The target is a putative redox protein from Archaeoglobaceae, described as a regulator of disulfide bond formation, and this sequence may be one domain of it: MKVRKSVDCIGMFCPTPLFEARKAVEEVEVGEIVEVLADDPSAKKDIPEWAERAGHEVVDVKEDDGVFIIKIRRGV

The starting design is a 69-residue minibinder: GVDVASLSPEVRWIRSILLDTARFMAEKRGPEEALNVLRFAQRNFPEPKYRAVVEEVRELAERILAANQ

Predicted starting complex, target first:
Amino acid sequence: MKVRKSVDCIGMFCPTPLFEARKAVEEVEVGEIVEVLADDPSAKKDIPEWAERAGHEVVDVKEDDGVFIIKIRRGV
Amino acid sequence: GVDVASLSPEVRWIRSILLDTARFMAEKRGPEEALNVLRFAQRNFPEPKYRAVVEEVRELAERILAANQ
């Protein structure tokens, strides 16, 4: 599973990680994967929820040492 | 509101993201979160080409806050 784009939002807070995730997903082609790194606990919930409502697929969510690593496949 | 068809593709794209983010954040985290999106927009999109869009975000934030009285 190849990541087309990775966005580093570590140290950023609402609404920045969500805005950057949306922007990054729309910059890749449908079917391609964006990875978002964030340490804001709100982003762990908000980014996947936004992605699914927007018609994208959350293909992986990991947490490593307080950093959430969220992979989203663009669906539309 | 603003005439979306007259905006460049880049400005239209940023407009859609800002407005949708403001609505999403207000819905999920409370109506005051629309003001945080406004502040984000003012800080990150100061260029004249975004001025009308940032004002549209302000108007949306004001409507969201008013609707939650």

The site is mostly helical. Target C14 and P15, in a loop, join L18 and F19 in a nonpolar patch, accompanied by W50 and charged residues including R22, K23, E26, D46, E49 and R53. The binder meets them mainly with its first helix, helped by its second helix and a loop. All structures and binding outcomes described here are computed predictions, not measurements. Each step tests a mutation against the parent sequence, the best design so far.

Step 1 changes I to D at position 17, where the binder's first helix rests against target F19, R22 and K23. It would seem that this leaves predicted affinity far lower. No reliable bound arrangement emerges, plausibly because a short, charged side chain cannot replace a nonpolar one against the F19 ring.

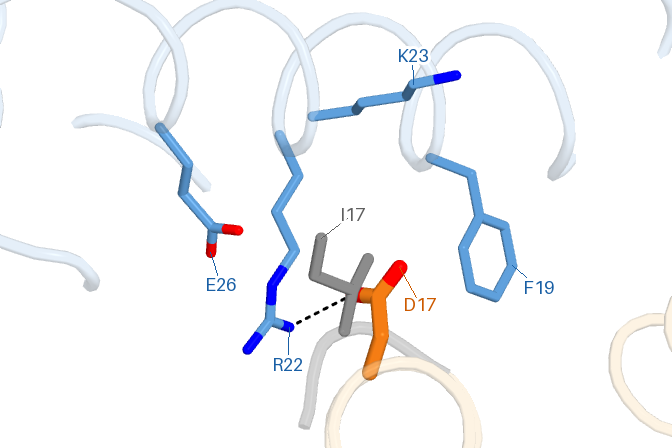
I to D at position 17, with the old side chain gray, the new one orange, and target F19, R22, K23 and E26 blue. The close-ups each come from a single predicted structure, whose polar contacts are dashed; the description keeps to bonds found in a majority of the models.

Step 2 changes M to L at position 25, further along that helix, where methionine touches target C14 and L18. The predicted change in binding is an increase. Leucine keeps both contacts and adds target P15, while binder T21 reaches target L18 and binder K28 forms a salt bridge with target D46. The compact, branched side chain probably seats the helix better. This variant becomes the parent sequence.

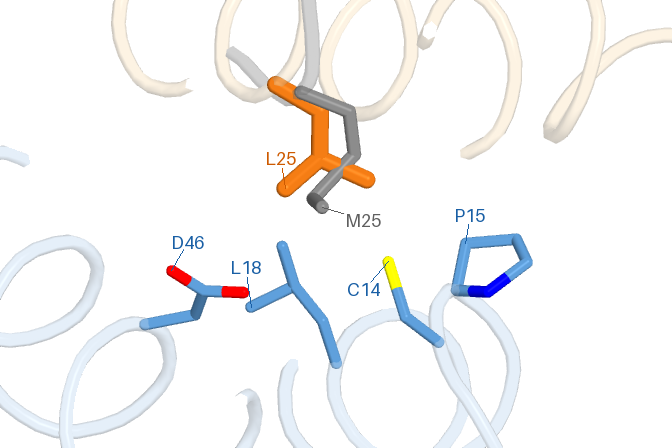
M to L at position 25, with target C14, P15, L18 and D46.

Step 3 changes K to T at position 28, a first-helix lysine that touches target K45 and forms salt bridges with D46 and E49. If this mutation were made, binding would be expected to improve. Threonine only grazes target K45, E49 and R53, so the contacts do not explain the gain, though removing a positive charge near K45 and R53 may help. The mutation is carried forward.

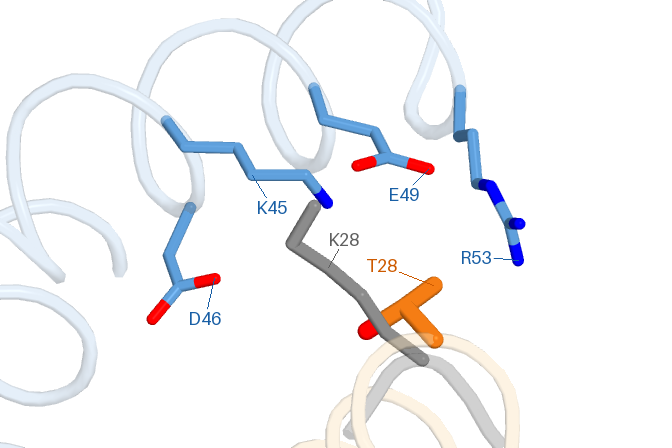
K to T at position 28, with target K45, D46, E49 and R53.

Step 4 changes W to M at position 13, early in the first helix, where tryptophan lies against target K23, E26 and E27 and hydrogen-bonds to E26. The binder is predicted to hold the target much more tightly. Methionine still touches K23 and E26, without the hydrogen bond. Binder I14 regains a contact with target K23, and binder D20 loses its close packing against target R22. A slimmer, flexible side chain may fit better along K23. The mutation joins the parent sequence.

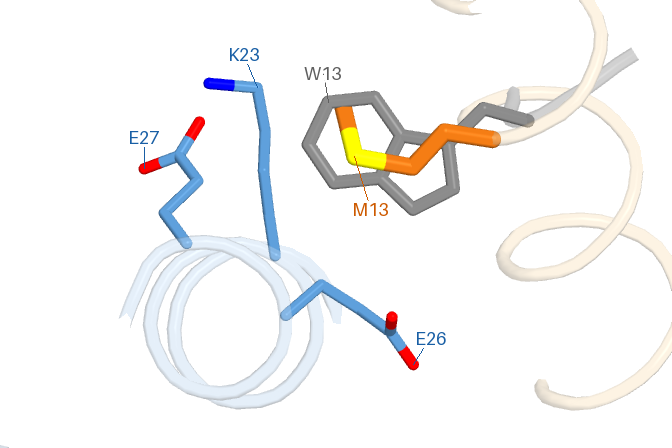
W to M at position 13, with target K23, E26 and E27.

Step 5 changes N to R at position 36, in the second helix, where asparagine just brushes target P15. Modelled affinity seems to stay about where it was. Arginine lies against target C14 and P15, but added contact need not bring a benefit, and the parent sequence keeps asparagine.

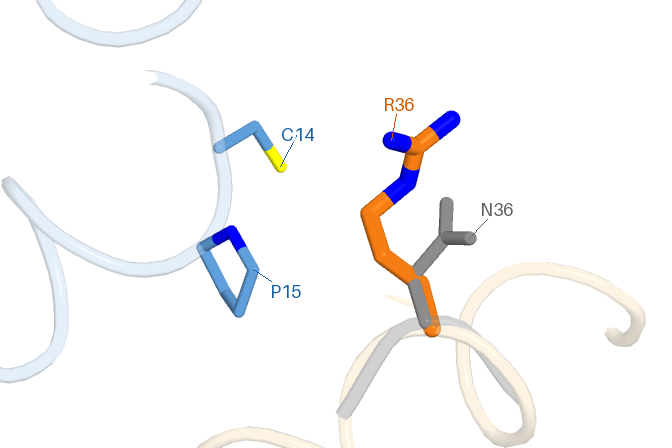
N to R at position 36, with target C14 and P15.

Step 6 changes F to S at position 45, a loop residue that leans on target F19. The computed effect on binding is a decrease. Serine makes no lasting contact with the target, suggesting that the meeting of the two aromatic rings is useful. Phenylalanine stays.

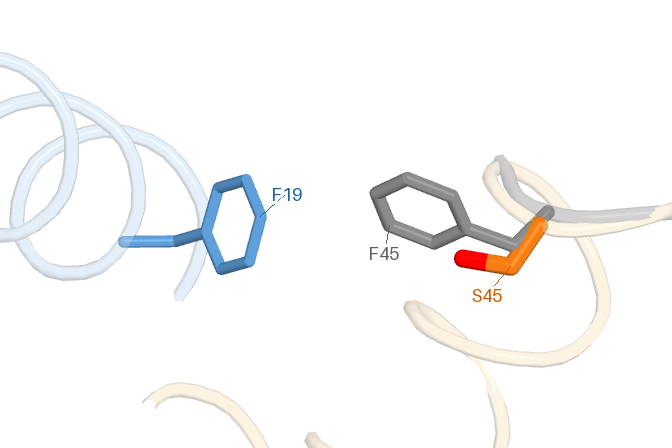
F to S at position 45, with target F19.

Step 7 changes L to W at position 25, where leucine sits against target C14, P15 and L18. With this mutation, predicted binding would be severely compromised. Tryptophan touches the same residues, but binder I14, T21 and V37 lose their respective contacts with target K23, L18 and P15. Its bulk probably pushes the surfaces apart, and leucine is retained.

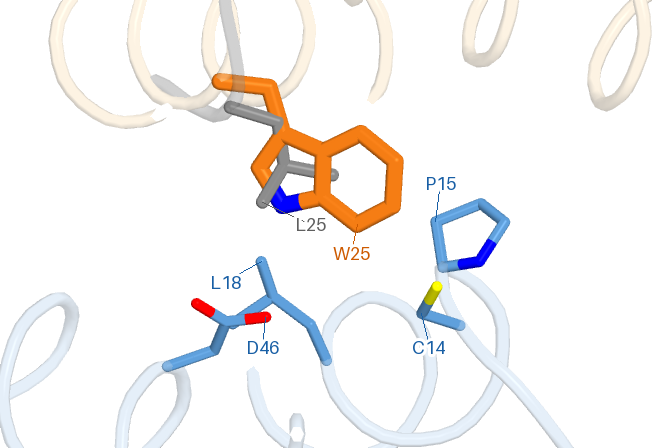
L to W at position 25, with target C14, P15, L18 and D46.

Step 8 changes F to H at position 24, in the first helix, where the ring touches target L18, E49, W50 and R53. The variant is expected to bind far less tightly. Histidine keeps the last three contacts and hydrogen-bonds to R53, but loses L18. The polar bond apparently cannot make up for lost nonpolar coverage, and the mutation is dropped.

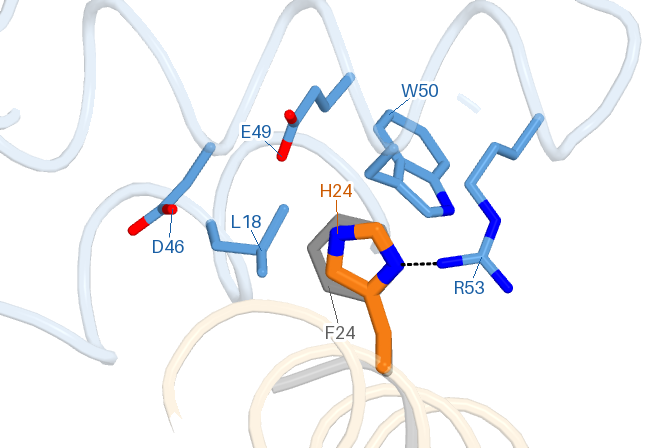
F to H at position 24, with target L18, D46, E49, W50 and R53.

Step 9 changes N to F at position 36, replacing the asparagine that skims target P15. This appears to leave predicted affinity lower. Phenylalanine also only skims P15, so the contacts offer no explanation. The parent sequence is unchanged.

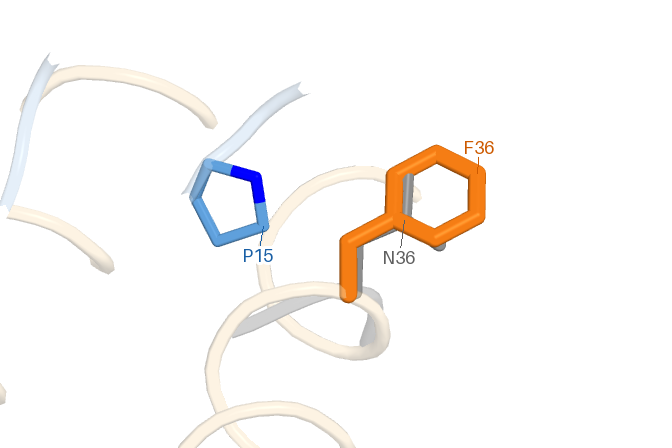
N to F at position 36, with target P15.

Step 10 changes D to N at position 20, where the first helix forms a salt bridge with target R22. The predicted change in binding is a large decrease, and the variant cannot be placed on the target with confidence. Asparagine is similar in size but neutral, which points to the charge as the important feature. Aspartate stays.

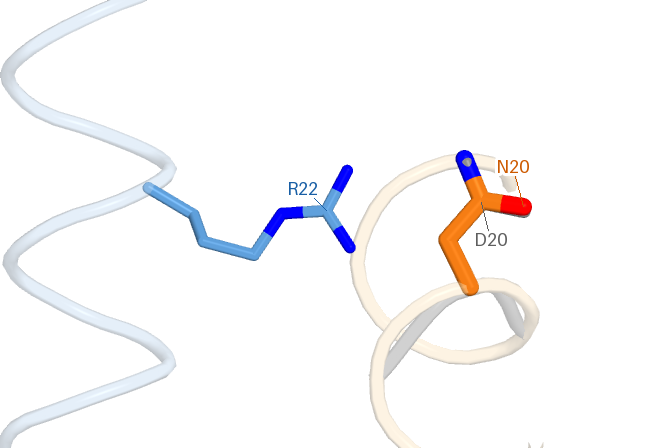
D to N at position 20, with the variant laid onto the parent sequence's pose beside target R22.

Step 11 changes I to S at position 17, where isoleucine contacts target F19, R22 and K23. If this mutation were made, modelled binding would suffer. Serine reaches only F19, although binder D20 now nestles against target R22 and hydrogen-bonds to target W50. Serine probably offers too little nonpolar surface, while avoiding the heavier cost of aspartate's charge at this position. It is not kept.

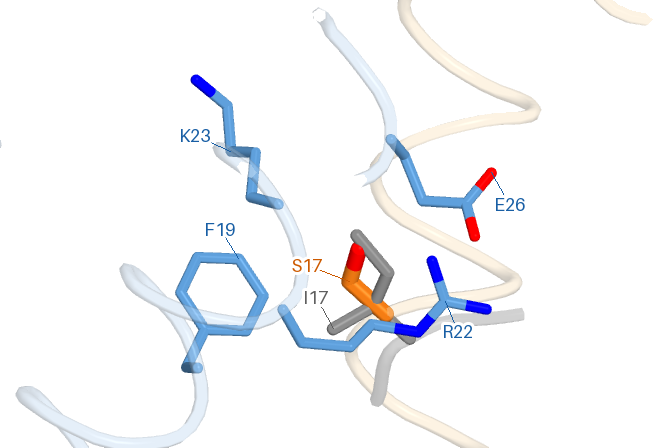
I to S at position 17, with target F19, R22, K23 and E26.

Step 12 changes I to F at position 17, again replacing the isoleucine against target F19, R22 and K23. The binder is predicted to hold on far less tightly. Phenylalanine touches target F19, R22 and E26, while binder M13 and I14 lose target K23 and binder T21 loses target L18. Shape seems to matter here as well as nonpolar character, and isoleucine remains.

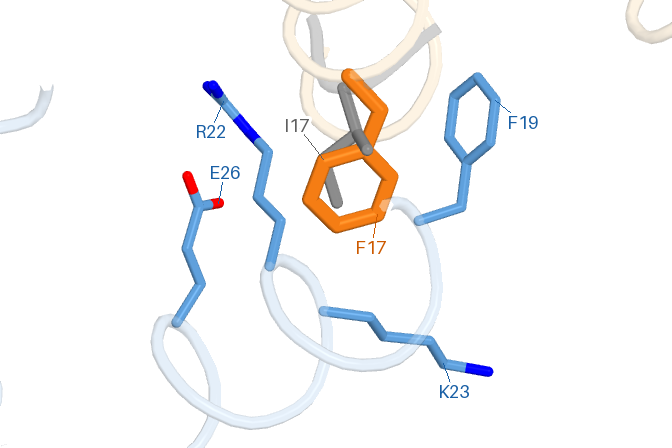
I to F at position 17, with target F19, R22, K23 and E26.

Step 13 changes L to F at position 25, where leucine meets target C14, P15 and L18. It would seem that computed affinity ends up far lower. The ring keeps those contacts and adds target D46, and binder D20 settles against target R22. However, binder T21 and V37 lose target L18 and P15, as with tryptophan, again suggesting crowding. The mutation is set aside.

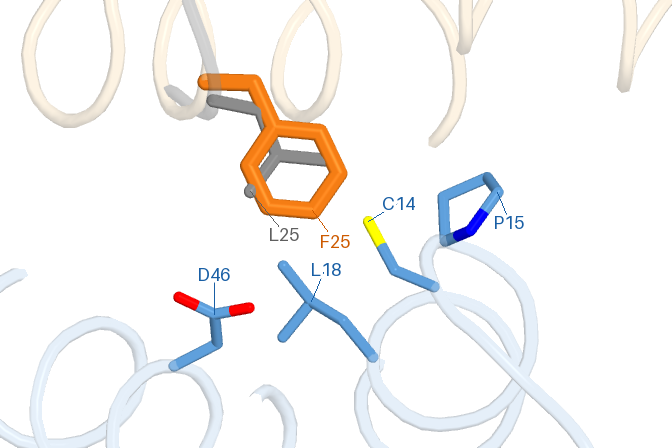
L to F at position 25, with target C14, P15, L18 and D46.

Step 14 changes D to F at position 20, the salt-bridge partner of target R22. The modelled effect on binding is a steep decrease, with no dependable bound structure. A large nonpolar ring appears no more able than asparagine to stand in for the negative charge, so aspartate is retained.

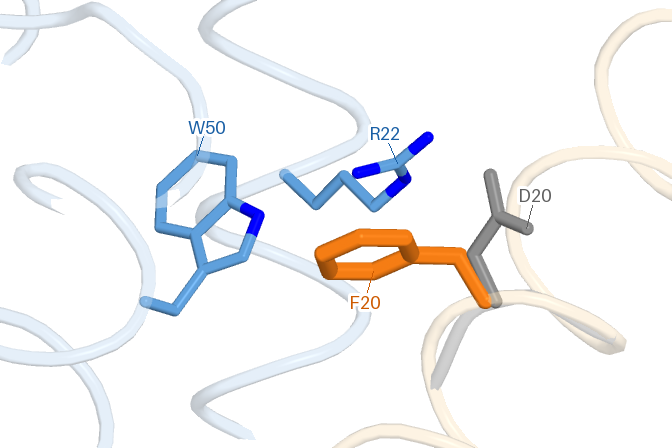
D to F at position 20, with target R22 and W50.

Step 15 changes L to M at position 25, restoring the starting residue where leucine touches target C14, P15 and L18. Binding would be expected to weaken greatly. Methionine now touches only C14, and binder T21 loses target L18. This agrees in direction with step 2 and suggests that an unbranched chain fills the spot less well. Leucine stays.

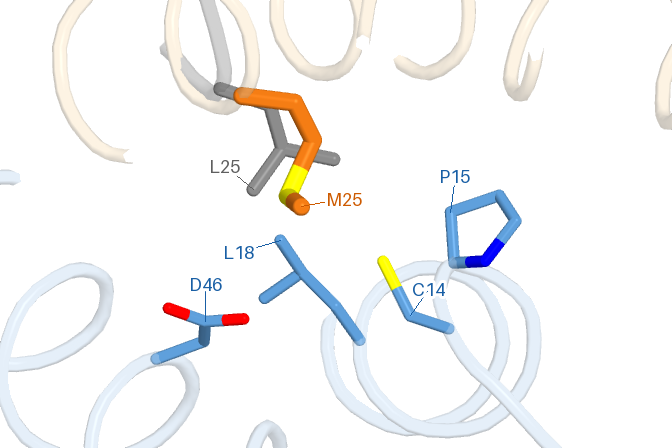
L to M at position 25, with target C14, P15, L18 and D46.

Step 16 changes A to G at position 52, in the third helix, where alanine has no lasting target contact. The variant is predicted to bind about as tightly as the parent sequence. Glycine is also away from the interface, which probably explains the result, and it is not adopted.

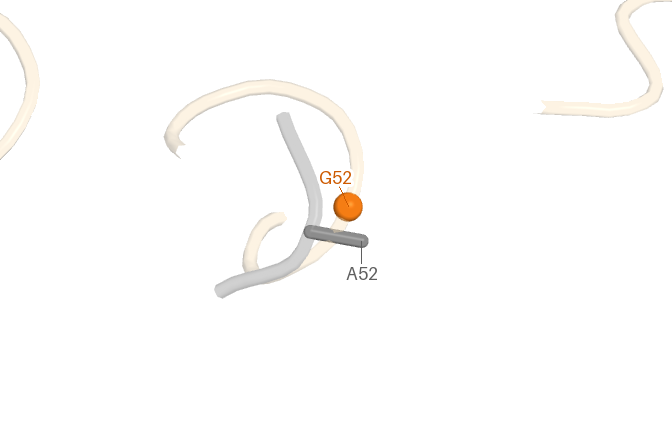
A to G at position 52, with no target residue close enough to draw.

Step 17 changes E to Q at position 27, where the binder's first helix forms a salt bridge with target R53. Predicted affinity appears to remain about where it was. Glutamine only brushes R53, so this salt bridge seems to contribute much less than the one at position 20. The parent sequence keeps glutamate.

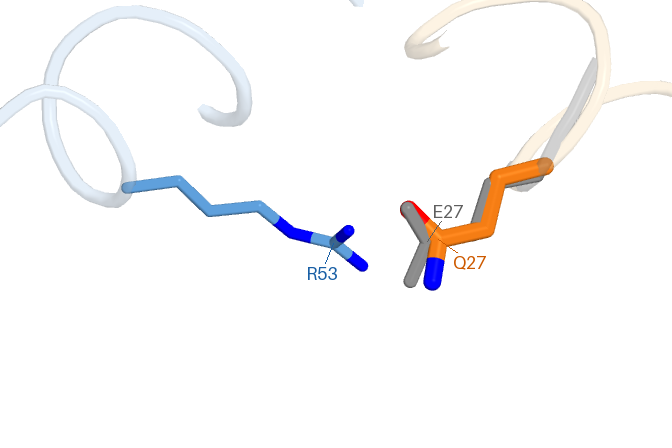
E to Q at position 27, with target R53.

The best design overall combines W to M at position 13, M to L at position 25 and K to T at position 28. It has a confidently modelled interface and is predicted to bind far better than the starting design. Its sequence is: GVDVASLSPEVRMIRSILLDTARFLAETRGPEEALNVLRFAQRNFPEPKYRAVVEEVRELAERILAANQ

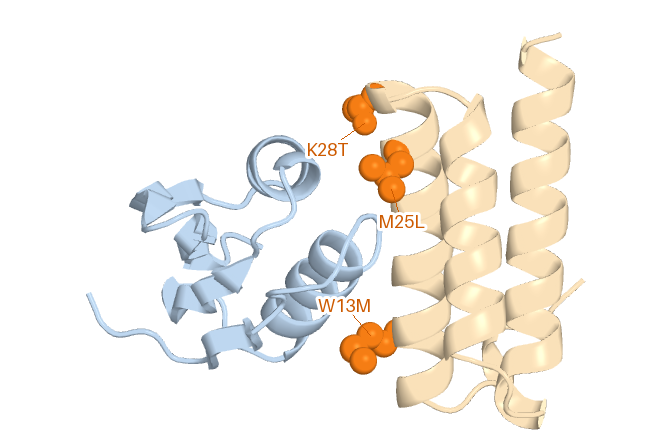
The whole final complex, with the target pale blue, the binder pale orange, and the side chains that differ from the start as orange spheres.

Against this target, the predictions favor a first helix with closely fitted nonpolar side chains. Binder I17 covers target F19, R22 and K23, binder L25 fits against target C14, P15 and L18, and binder F24 spans target L18, E49, W50 and R53. They also favor a negative charge at position 20 facing target R22, and an aromatic ring at loop position 45 against target F19. Toward the ends of the first helix, methionine is preferred to tryptophan at 13, and threonine to lysine at 28. Binder R29, V37 and F40 also contact the target, but their contributions are untested.

The changes to avoid are polar or aromatic residues at 17, aromatics or methionine at 25, histidine at 24, loss of the charge at 20, serine at 45 and phenylalanine at 36. Salt bridges from positions 27 and 28 appear dispensable, and in these predictions a new contact is worth little when neighboring residues lose their fit.